# Side-chain choices for a nanobody against myomesin-3

The target is a fibronectin type-III domain of human myomesin-3, a structural protein of striated muscle. Its binding site spans several beta strands and adjoining loops, mixing hydrophobic, polar and charged side chains.

Target sequence: APYGFALLNCGKNEMVIGWKPPKRRGGGKILGYFLDQHDSEELDWHAVNQQPIPTRVCKVSDLHEGHFYEFRARAANWAGVGELSAPSSLFECKEW

Starting nanobody (VHH): EVQLLESGGGLVQPGGSLRLSCAASGFTSDDLIMSWVRQAPGKGPEWVSGISVRDGYTYYADSVQGRFTISRDNSKNTLYLQMNSLRAEDTAVYYCARIAYEDSGSRDPNNFKVSRGQGTLVTVSS

Predicted starting complex, target first:
């Protein structure tokens, strides 16, 4: 599973999130990642992307200022989607 | 106290290259991200690139992927940004930033500390 989530930048309504590739690369070359977001004030996780992200960075938009978010991801290869990561630390959406 | 001092900015022609430096002091931990953020005239800040100090993983914004390279010299605690194939839209004040990332078992959202220097101006003039 991916790991090492980092808040690389933060605006009023957006974050730039980075992560590290899985330490074990079972099943072949990683083609991309699927990222989920969770607002701590909501019940459900929501998908950030519909198509695999080919890099390890994603700009997450349309966030609520002052809310706290956590993220999780899974890697994709030709054989399917790998194990889901643990949630990240909570990140506050507040302009730096 | 963390101190960050950027240098290496200047005037270049489109297609040219520059190397920015950021001298850093006052750090006591390896668990952090160092970043470059830029602000063009009349626009808000735009994140450019980051590097994990502990393990050297690099991150790039789509707008600079393939043209810019972030690196650091562990022995000198110095962050670099090699900028190639510069374009007019790269004109901005470039800031070095430190983000103290504390994902090692802490769930306190106030663990993130951001420090930033005064910036160095890069002008790409056609």
């Amino acid at each position: 599973a991916p790991y090492g989530f980092a808040l690389l930048n933060c605006g009023k309504n957006e974050m730039v999130i980075g992560w590290k590739p899985p330490k074990r690369r079972g099943g072949g070359k990683i083609l991309g990642y699927f990222l989920d977001q969770h607002d701590s004030e909501e019940l459900d996780w929501h998908a950030v992307n519909q198509q695999p992200i080919p890099t390890r960075v994603c700009k997450v938009s349309d966030l609520h200022e002052g809310h706290f978010y956590e993220f999780r991801a899974r890697a994709a290869n030709w054989a399917g989607v790998g194990e889901l990561s643990a949630p990240s630390s909570l990140f506050e959406c507040k302009e730096w | 106290e963390v101190q960050l001092l950027e240098s290496g900015g200047g005037l270049v022609q489109p297609g040219g290259s520059l190397r920015l430096s950021c001298a850093a002091s006052g750090f006591t931990s390896d668990d952090l991200i160092m970043s470059w953020v830029r602000q063009a005239p009349g626009k808000g800040p735009e994140w450019v690139s980051g590097i994990s100090v502990r393990d050297g993983y690099t991150y790039y914004a789509d707008s600079v992927q393939g043209r810019f390279t972030i690196s650091r010299d562990n022995s000198k605690n110095t962050l670099y940004l090699q900028m190639n194939s510069l374009r007019a839209e790269d004109t901005a004040v470039y800031y070095c930033a430190r983000i103290a990332y504390e994902d090692s078992g802490s769930r306190d959202p106030n663990n993130f500390k951001v420090s930033r220097g005064q910036g160095t101006l890069v002008t790409v003039s056609s």

All structures and binding effects here are calculated, and only experiments could confirm them. Each candidate is compared with the reference, the best design up to that point. Numbering runs sequentially along each chain, without an antibody scheme. Every change is in the binder, whose recognition loops are CDR1, CDR2 and CDR3.

## 1. N110->Q and V114->I

What happens when two CDR3 side chains each grow by one carbon?

Prediction: The pair is predicted to improve binding and is carried forward in the new reference. Binder N110 grazes target E92, whereas Q110 has no stable partner. Binder I114 rests against target W96, as valine did. Its extra carbon may cover the ring better, but neither change is tested alone.

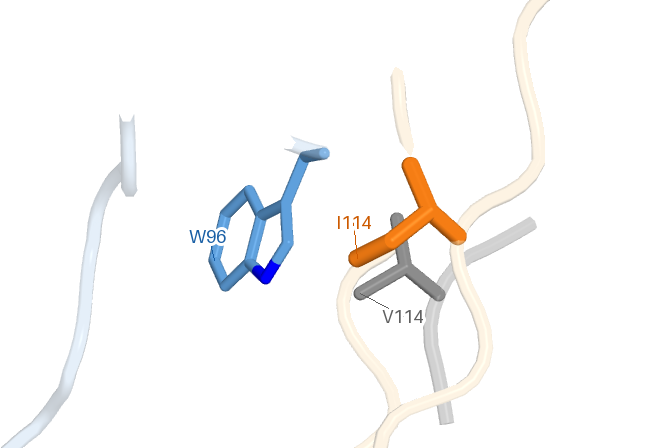
V114->I beside target W96, with the old side chain gray, the new one orange and the target blue. Each close-up shows one of several predicted models, with close polar atoms joined by dashes; only those that persist from model to model count as bonds in the text.

## 2. Y57->M and S106->N

How does methionine in CDR2 combine with asparagine in CDR3?

Prediction: The predicted effect is strongly negative. In the reference, binder Y57 lies against target K20 and P21, while binder S106 only brushes target S89. The candidate cannot be placed reliably, so its contacts are unknown. Losing the ring is a plausible cause.

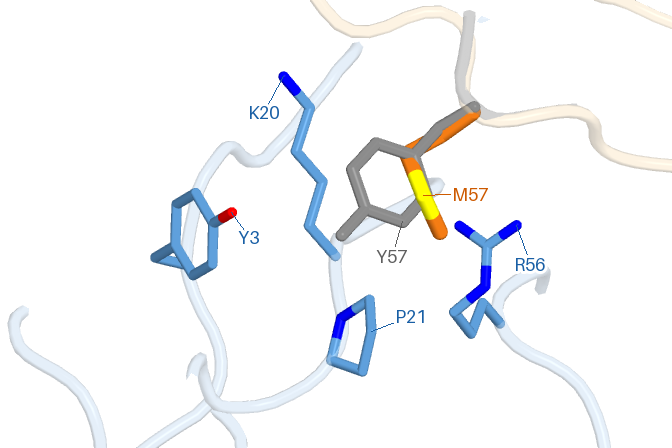
Y57->M overlaid on the reference pose, near target K20 and P21.

## 3. S35->I

What follows when a small polar CDR1 residue becomes isoleucine?

Prediction: A large predicted loss follows. Binder S35 has no lasting target contact, and the candidate has no dependable binding geometry, so contacts do not explain the result.

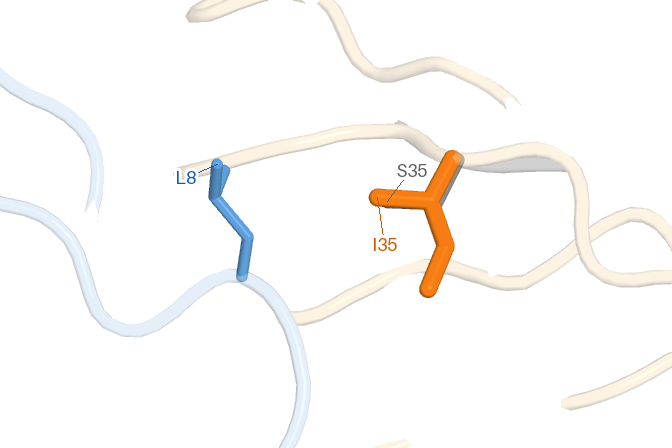
S35->I overlaid on the reference pose, near target L8.

## 4. D55->E and Y101->F

What if a CDR2 acid lengthens and a CDR3 tyrosine loses its hydroxyl?

Prediction: Together they are predicted to impair binding severely. Binder D55 forms a salt bridge with target K20, and binder Y101 only skims target F91 in this reference. The candidate's placement is uncertain. Glutamate keeps the charge but may misposition it, although either change could be responsible.

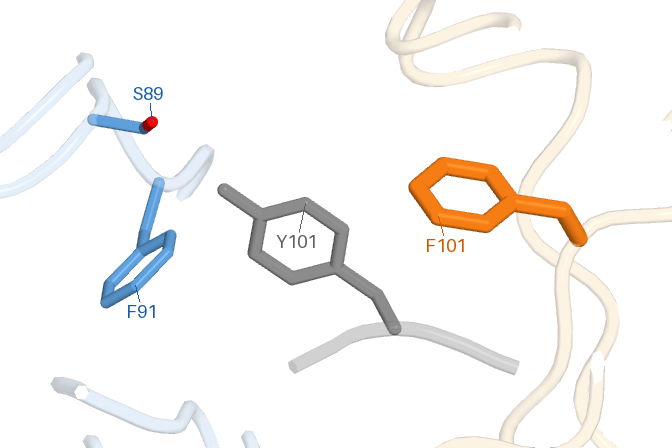
Y101->F on the reference pose, with target S89 and F91.

## 5. S35->G and S106->T

How does the binder respond to glycine in CDR1 and threonine in CDR3?

Prediction: The combination is predicted to be highly deleterious. Neither serine offers much to the interface, only a light touch between binder S106 and target S89, and the new contacts are unresolved. Glycine might loosen the nanobody's own structure, but the contacts supply no explanation.

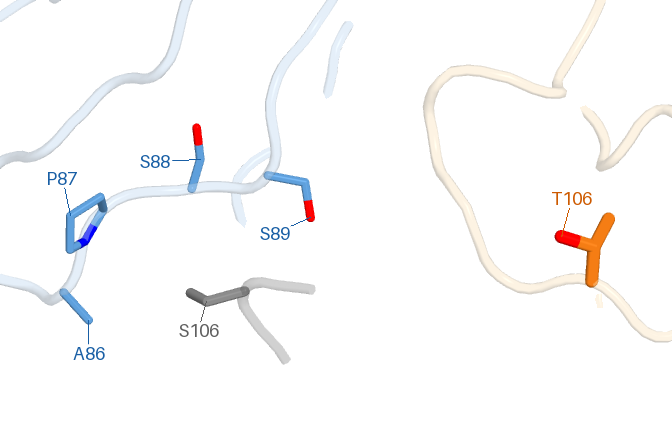
S106->T on the reference pose, beside target A86 through S89.

## 6. Y57->G and Y59->M

What is the effect of replacing these two CDR2 tyrosines together?

Prediction: Binding is predicted to diminish sharply. Binder Y57 covers target K20 and P21, while binder Y59 sits on target L8, G18 and V57. No trustworthy complex emerges for the candidate. Glycine has no side chain and methionine is narrow and flexible, so both broad packing surfaces are probably compromised.

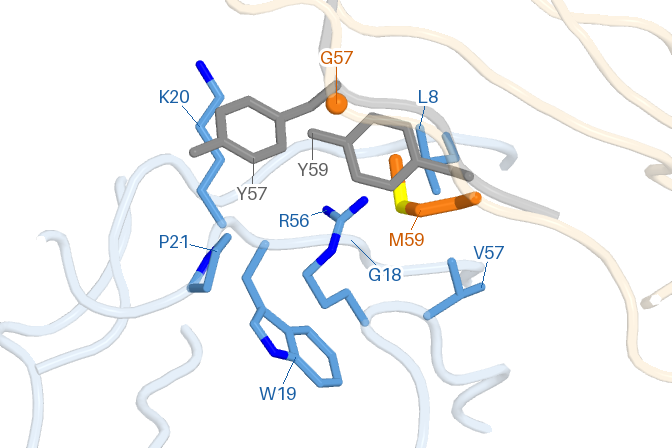
Y57->G and Y59->M on the reference pose, with target L8, G18, K20, P21 and V57.

## 7. S35->I and Y59->F

How does the CDR1 isoleucine fare alongside phenylalanine in CDR2?

Prediction: The predicted loss is large. Phenylalanine could in principle keep binder Y59's packing against target L8, G18 and V57, but the model is too uncertain to show it. Since S35->I alone gives a large predicted loss, this candidate says little about the tyrosine's hydroxyl.

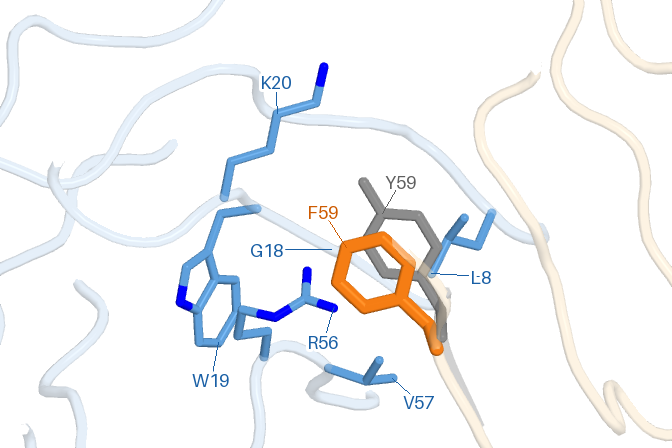
Y59->F superimposed on the reference, near target L8, G18 and V57.

## 8. Y57->I

What does a branched aliphatic side chain do at this CDR2 position?

Prediction: It is predicted to impair binding greatly. Binder Y57's contacts with target K20 and P21 give way to an ill-defined interface. A flat ring can lie along both lysine's carbon chain and proline's ring, so shape may matter here beyond hydrophobicity.

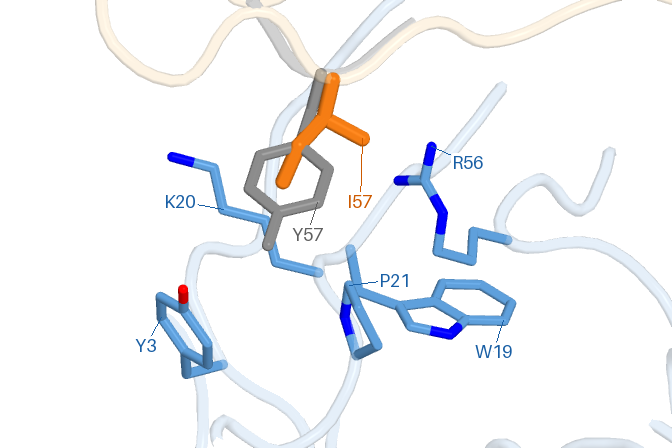
Y57->I superimposed on the reference, near target K20 and P21.

## 9. Y101->V

What happens when this CDR3 tyrosine shrinks to valine?

Prediction: The predicted effect is strongly negative. Binder Y101 makes only glancing contact with target F91, and the valine candidate has no reliable placement. So slight a contact does not explain the outcome, though tyrosine may help shape the loop.

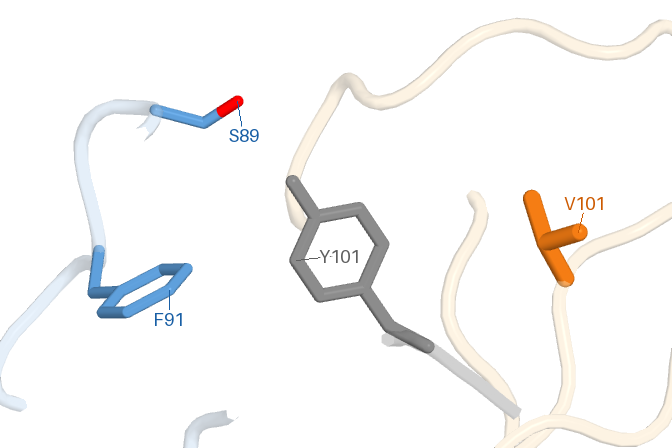
Y101->V on the reference pose, with target S89 and F91.

## 10. Y59->R

How does a positive charge at this CDR2 position affect binding?

Prediction: Arginine is predicted to be severely deleterious. Binder Y59 meets the nonpolar patch of target L8, G18 and V57, while arginine's contacts cannot be assigned. The likely costs are losing the ring and burying a charge against hydrocarbon.

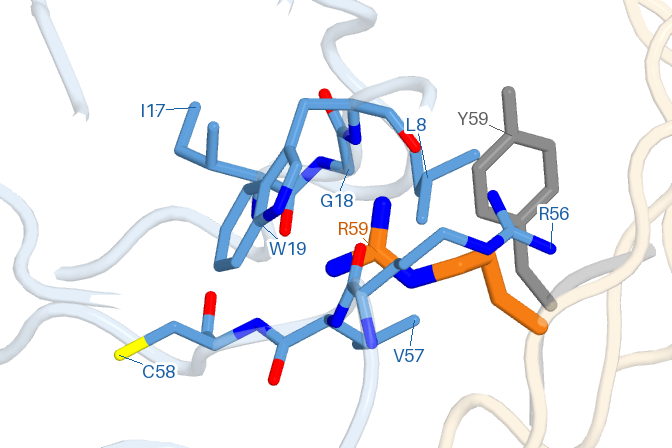
Y59->R overlaid on the reference pose, near target L8, G18, R56 and V57.

## 11. D103->L and R107->T

What results from removing two charges in CDR3?

Prediction: A large predicted loss results. Binder D103 shares a backbone hydrogen bond with target F5, and both packs against and hydrogen-bonds to target S89. The backbone of binder R107 also bonds to that serine. The candidate's geometry is unresolved. Leucine's side chain cannot hydrogen-bond, which may unravel this network, though threonine could contribute too.

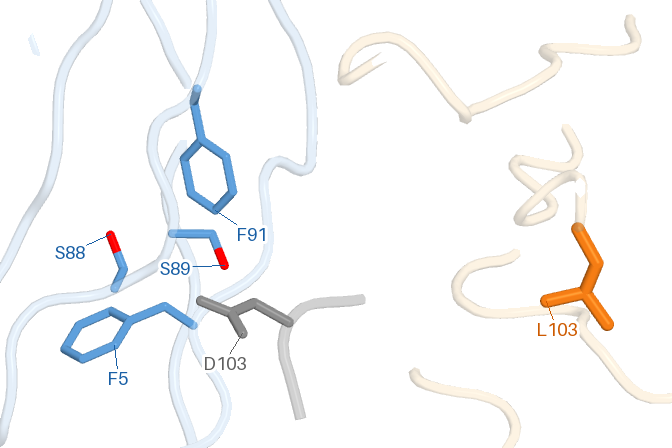
D103->L on the reference pose, with target F5, S88, S89 and F91.

## 12. Y57->M

What does this CDR2 methionine do by itself?

Prediction: It is predicted to diminish binding greatly. No convincing arrangement replaces binder Y57's packing against target K20 and P21. Candidate 2 therefore needs no help from S106->N to explain its outcome, and the methionine, isoleucine and glycine results all fit a preference for the ring.

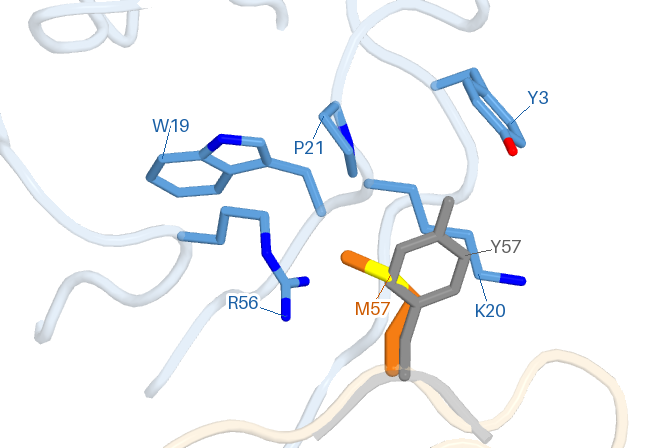
Y57->M superimposed on the reference, near target W19, K20 and P21.

## 13. Y59->Q

How does a neutral polar side chain fare at this CDR2 position?

Prediction: Glutamine has a strongly negative predicted effect. Binder Y59's fit against target L8, G18 and V57 has no clear counterpart in the candidate. Because glutamine is uncharged, loss of aromatic packing is a simpler shared explanation for this result and arginine's.

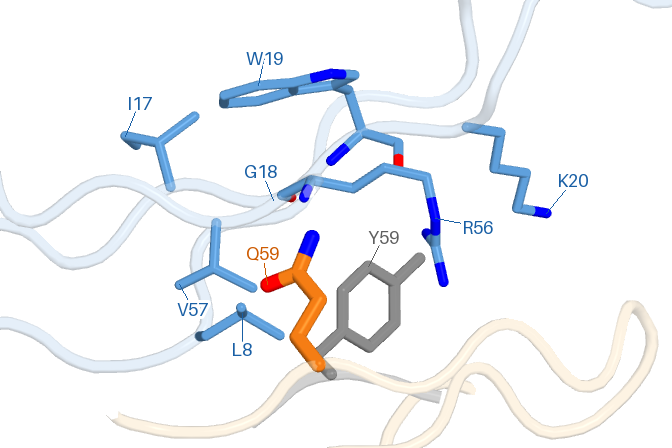
Y59->Q on the reference pose, with target L8, G18 and V57.

## 14. F112->I

What happens when a CDR3 phenylalanine becomes isoleucine?

Prediction: The change is predicted to boost binding greatly, and this candidate becomes the reference. Binder F112 contacts target L7 and F91, whereas I112 contacts target L7 and W96. The pose shifts: binder Y101 gains a hydrogen bond to the backbone of target L7, binder R107 a salt bridge with target E70, and binder P109 a contact with target F68. The smaller side chain may let CDR3 settle more closely, spreading the benefit along the loop.

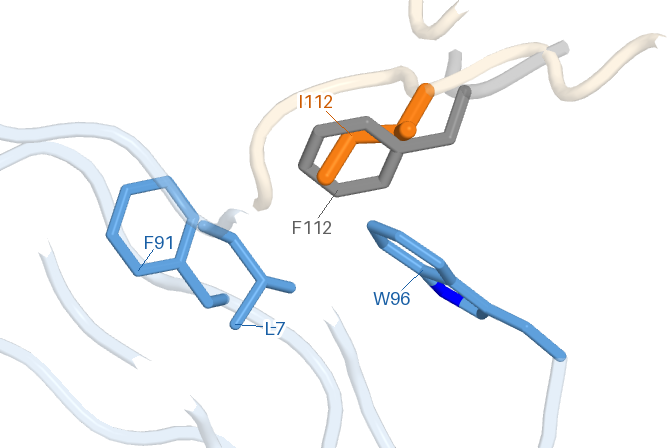
F112->I with target L7, F91 and W96.

## 15. D55->V and Y101->K

What if CDR2 loses an acid while CDR3 gains a lysine?

Prediction: The pair is predicted to be highly deleterious. In the reference, binder D55 pairs with target K20 and binder Y101 bonds to the backbone of target L7. The new contacts are uncertain. Valine cannot form a salt bridge and lysine may not reproduce the hydrogen bond, but their effects cannot be separated.

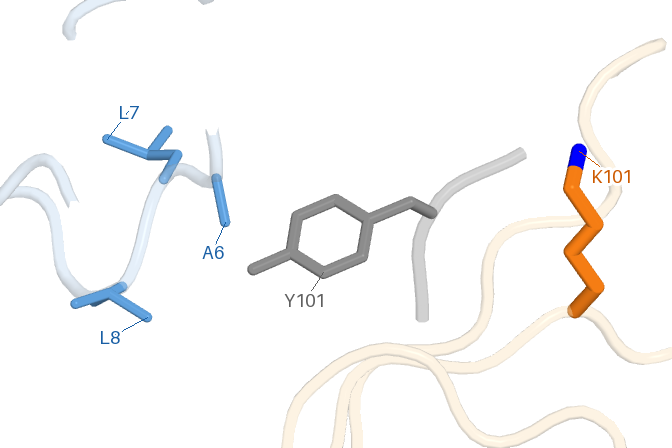
Y101->K on the reference pose, beside target A6, L7 and L8.

## 16. D55->E and R107->P

How does glutamate in CDR2 combine with proline in CDR3?

Prediction: The predicted loss is large. Binder D55 bridges to target K20, while binder R107 bridges to target E70 and leans on target P87. The candidate has no well-defined binding mode. Proline removes the positive charge and constrains the backbone, but D55->E, also present in candidate 4, may share responsibility.

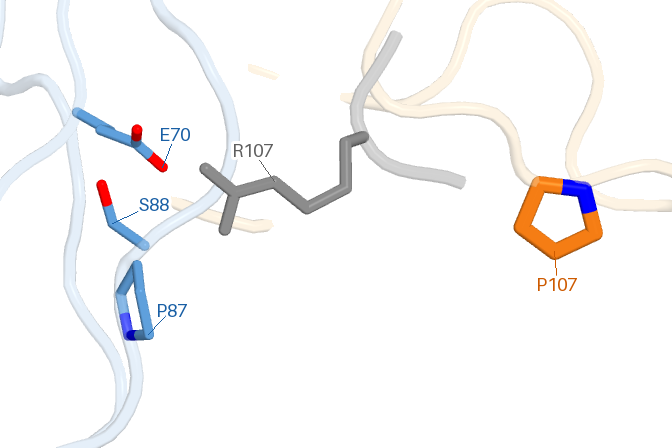
R107->P on the reference pose, near target E70, P87 and S88.

## What this target wants from a binder

The best design is candidate 14, carrying N110->Q, F112->I and V114->I. Its predicted gain over the start is large, and its modelled interface is moderately confident.

Final sequence: EVQLLESGGGLVQPGGSLRLSCAASGFTSDDLIMSWVRQAPGKGPEWVSGISVRDGYTYYADSVQGRFTISRDNSKNTLYLQMNSLRAEDTAVYYCARIAYEDSGSRDPQNIKISRGQGTLVTVSS

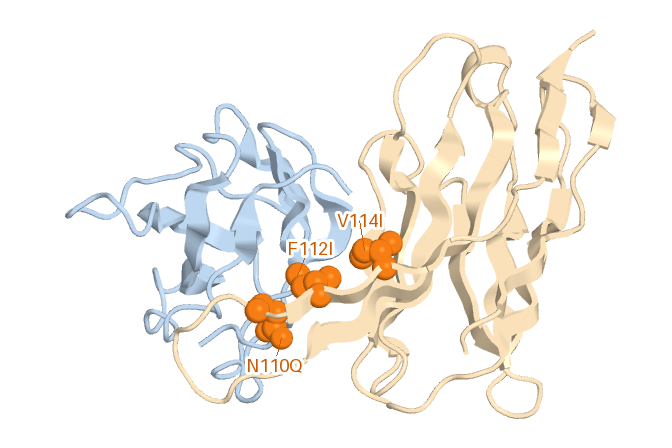
The final complex, with the target pale blue, the binder pale orange and side chains that differ from the start as orange spheres.

In CDR2, the predictions favor aromatic rings: binder Y57 against target K20 and P21, and binder Y59 over target L8, G18, R56 and V57. They also support keeping binder D55 opposite target K20, although it is never changed alone.

In CDR3, they favor compact hydrophobic side chains, with binder I112 against target L7 and W96 and, less certainly, binder I114 against that same tryptophan. Polar links complete the modelled fit: binder Y101 to the backbone of target L7, binder R107 to target E70, and binder Q110, in the final pose, to target S89 and L90.

Binder I33, framework W47 and I99 all pack around target L8, and binder T58 makes a backbone hydrogen bond to target R56, but alternatives there are untested.

The predictions argue against nonaromatic replacements at binder positions 57 and 59, valine at 101 and isoleucine at 35. Those last two show that a residue with little target contact is not necessarily free to change.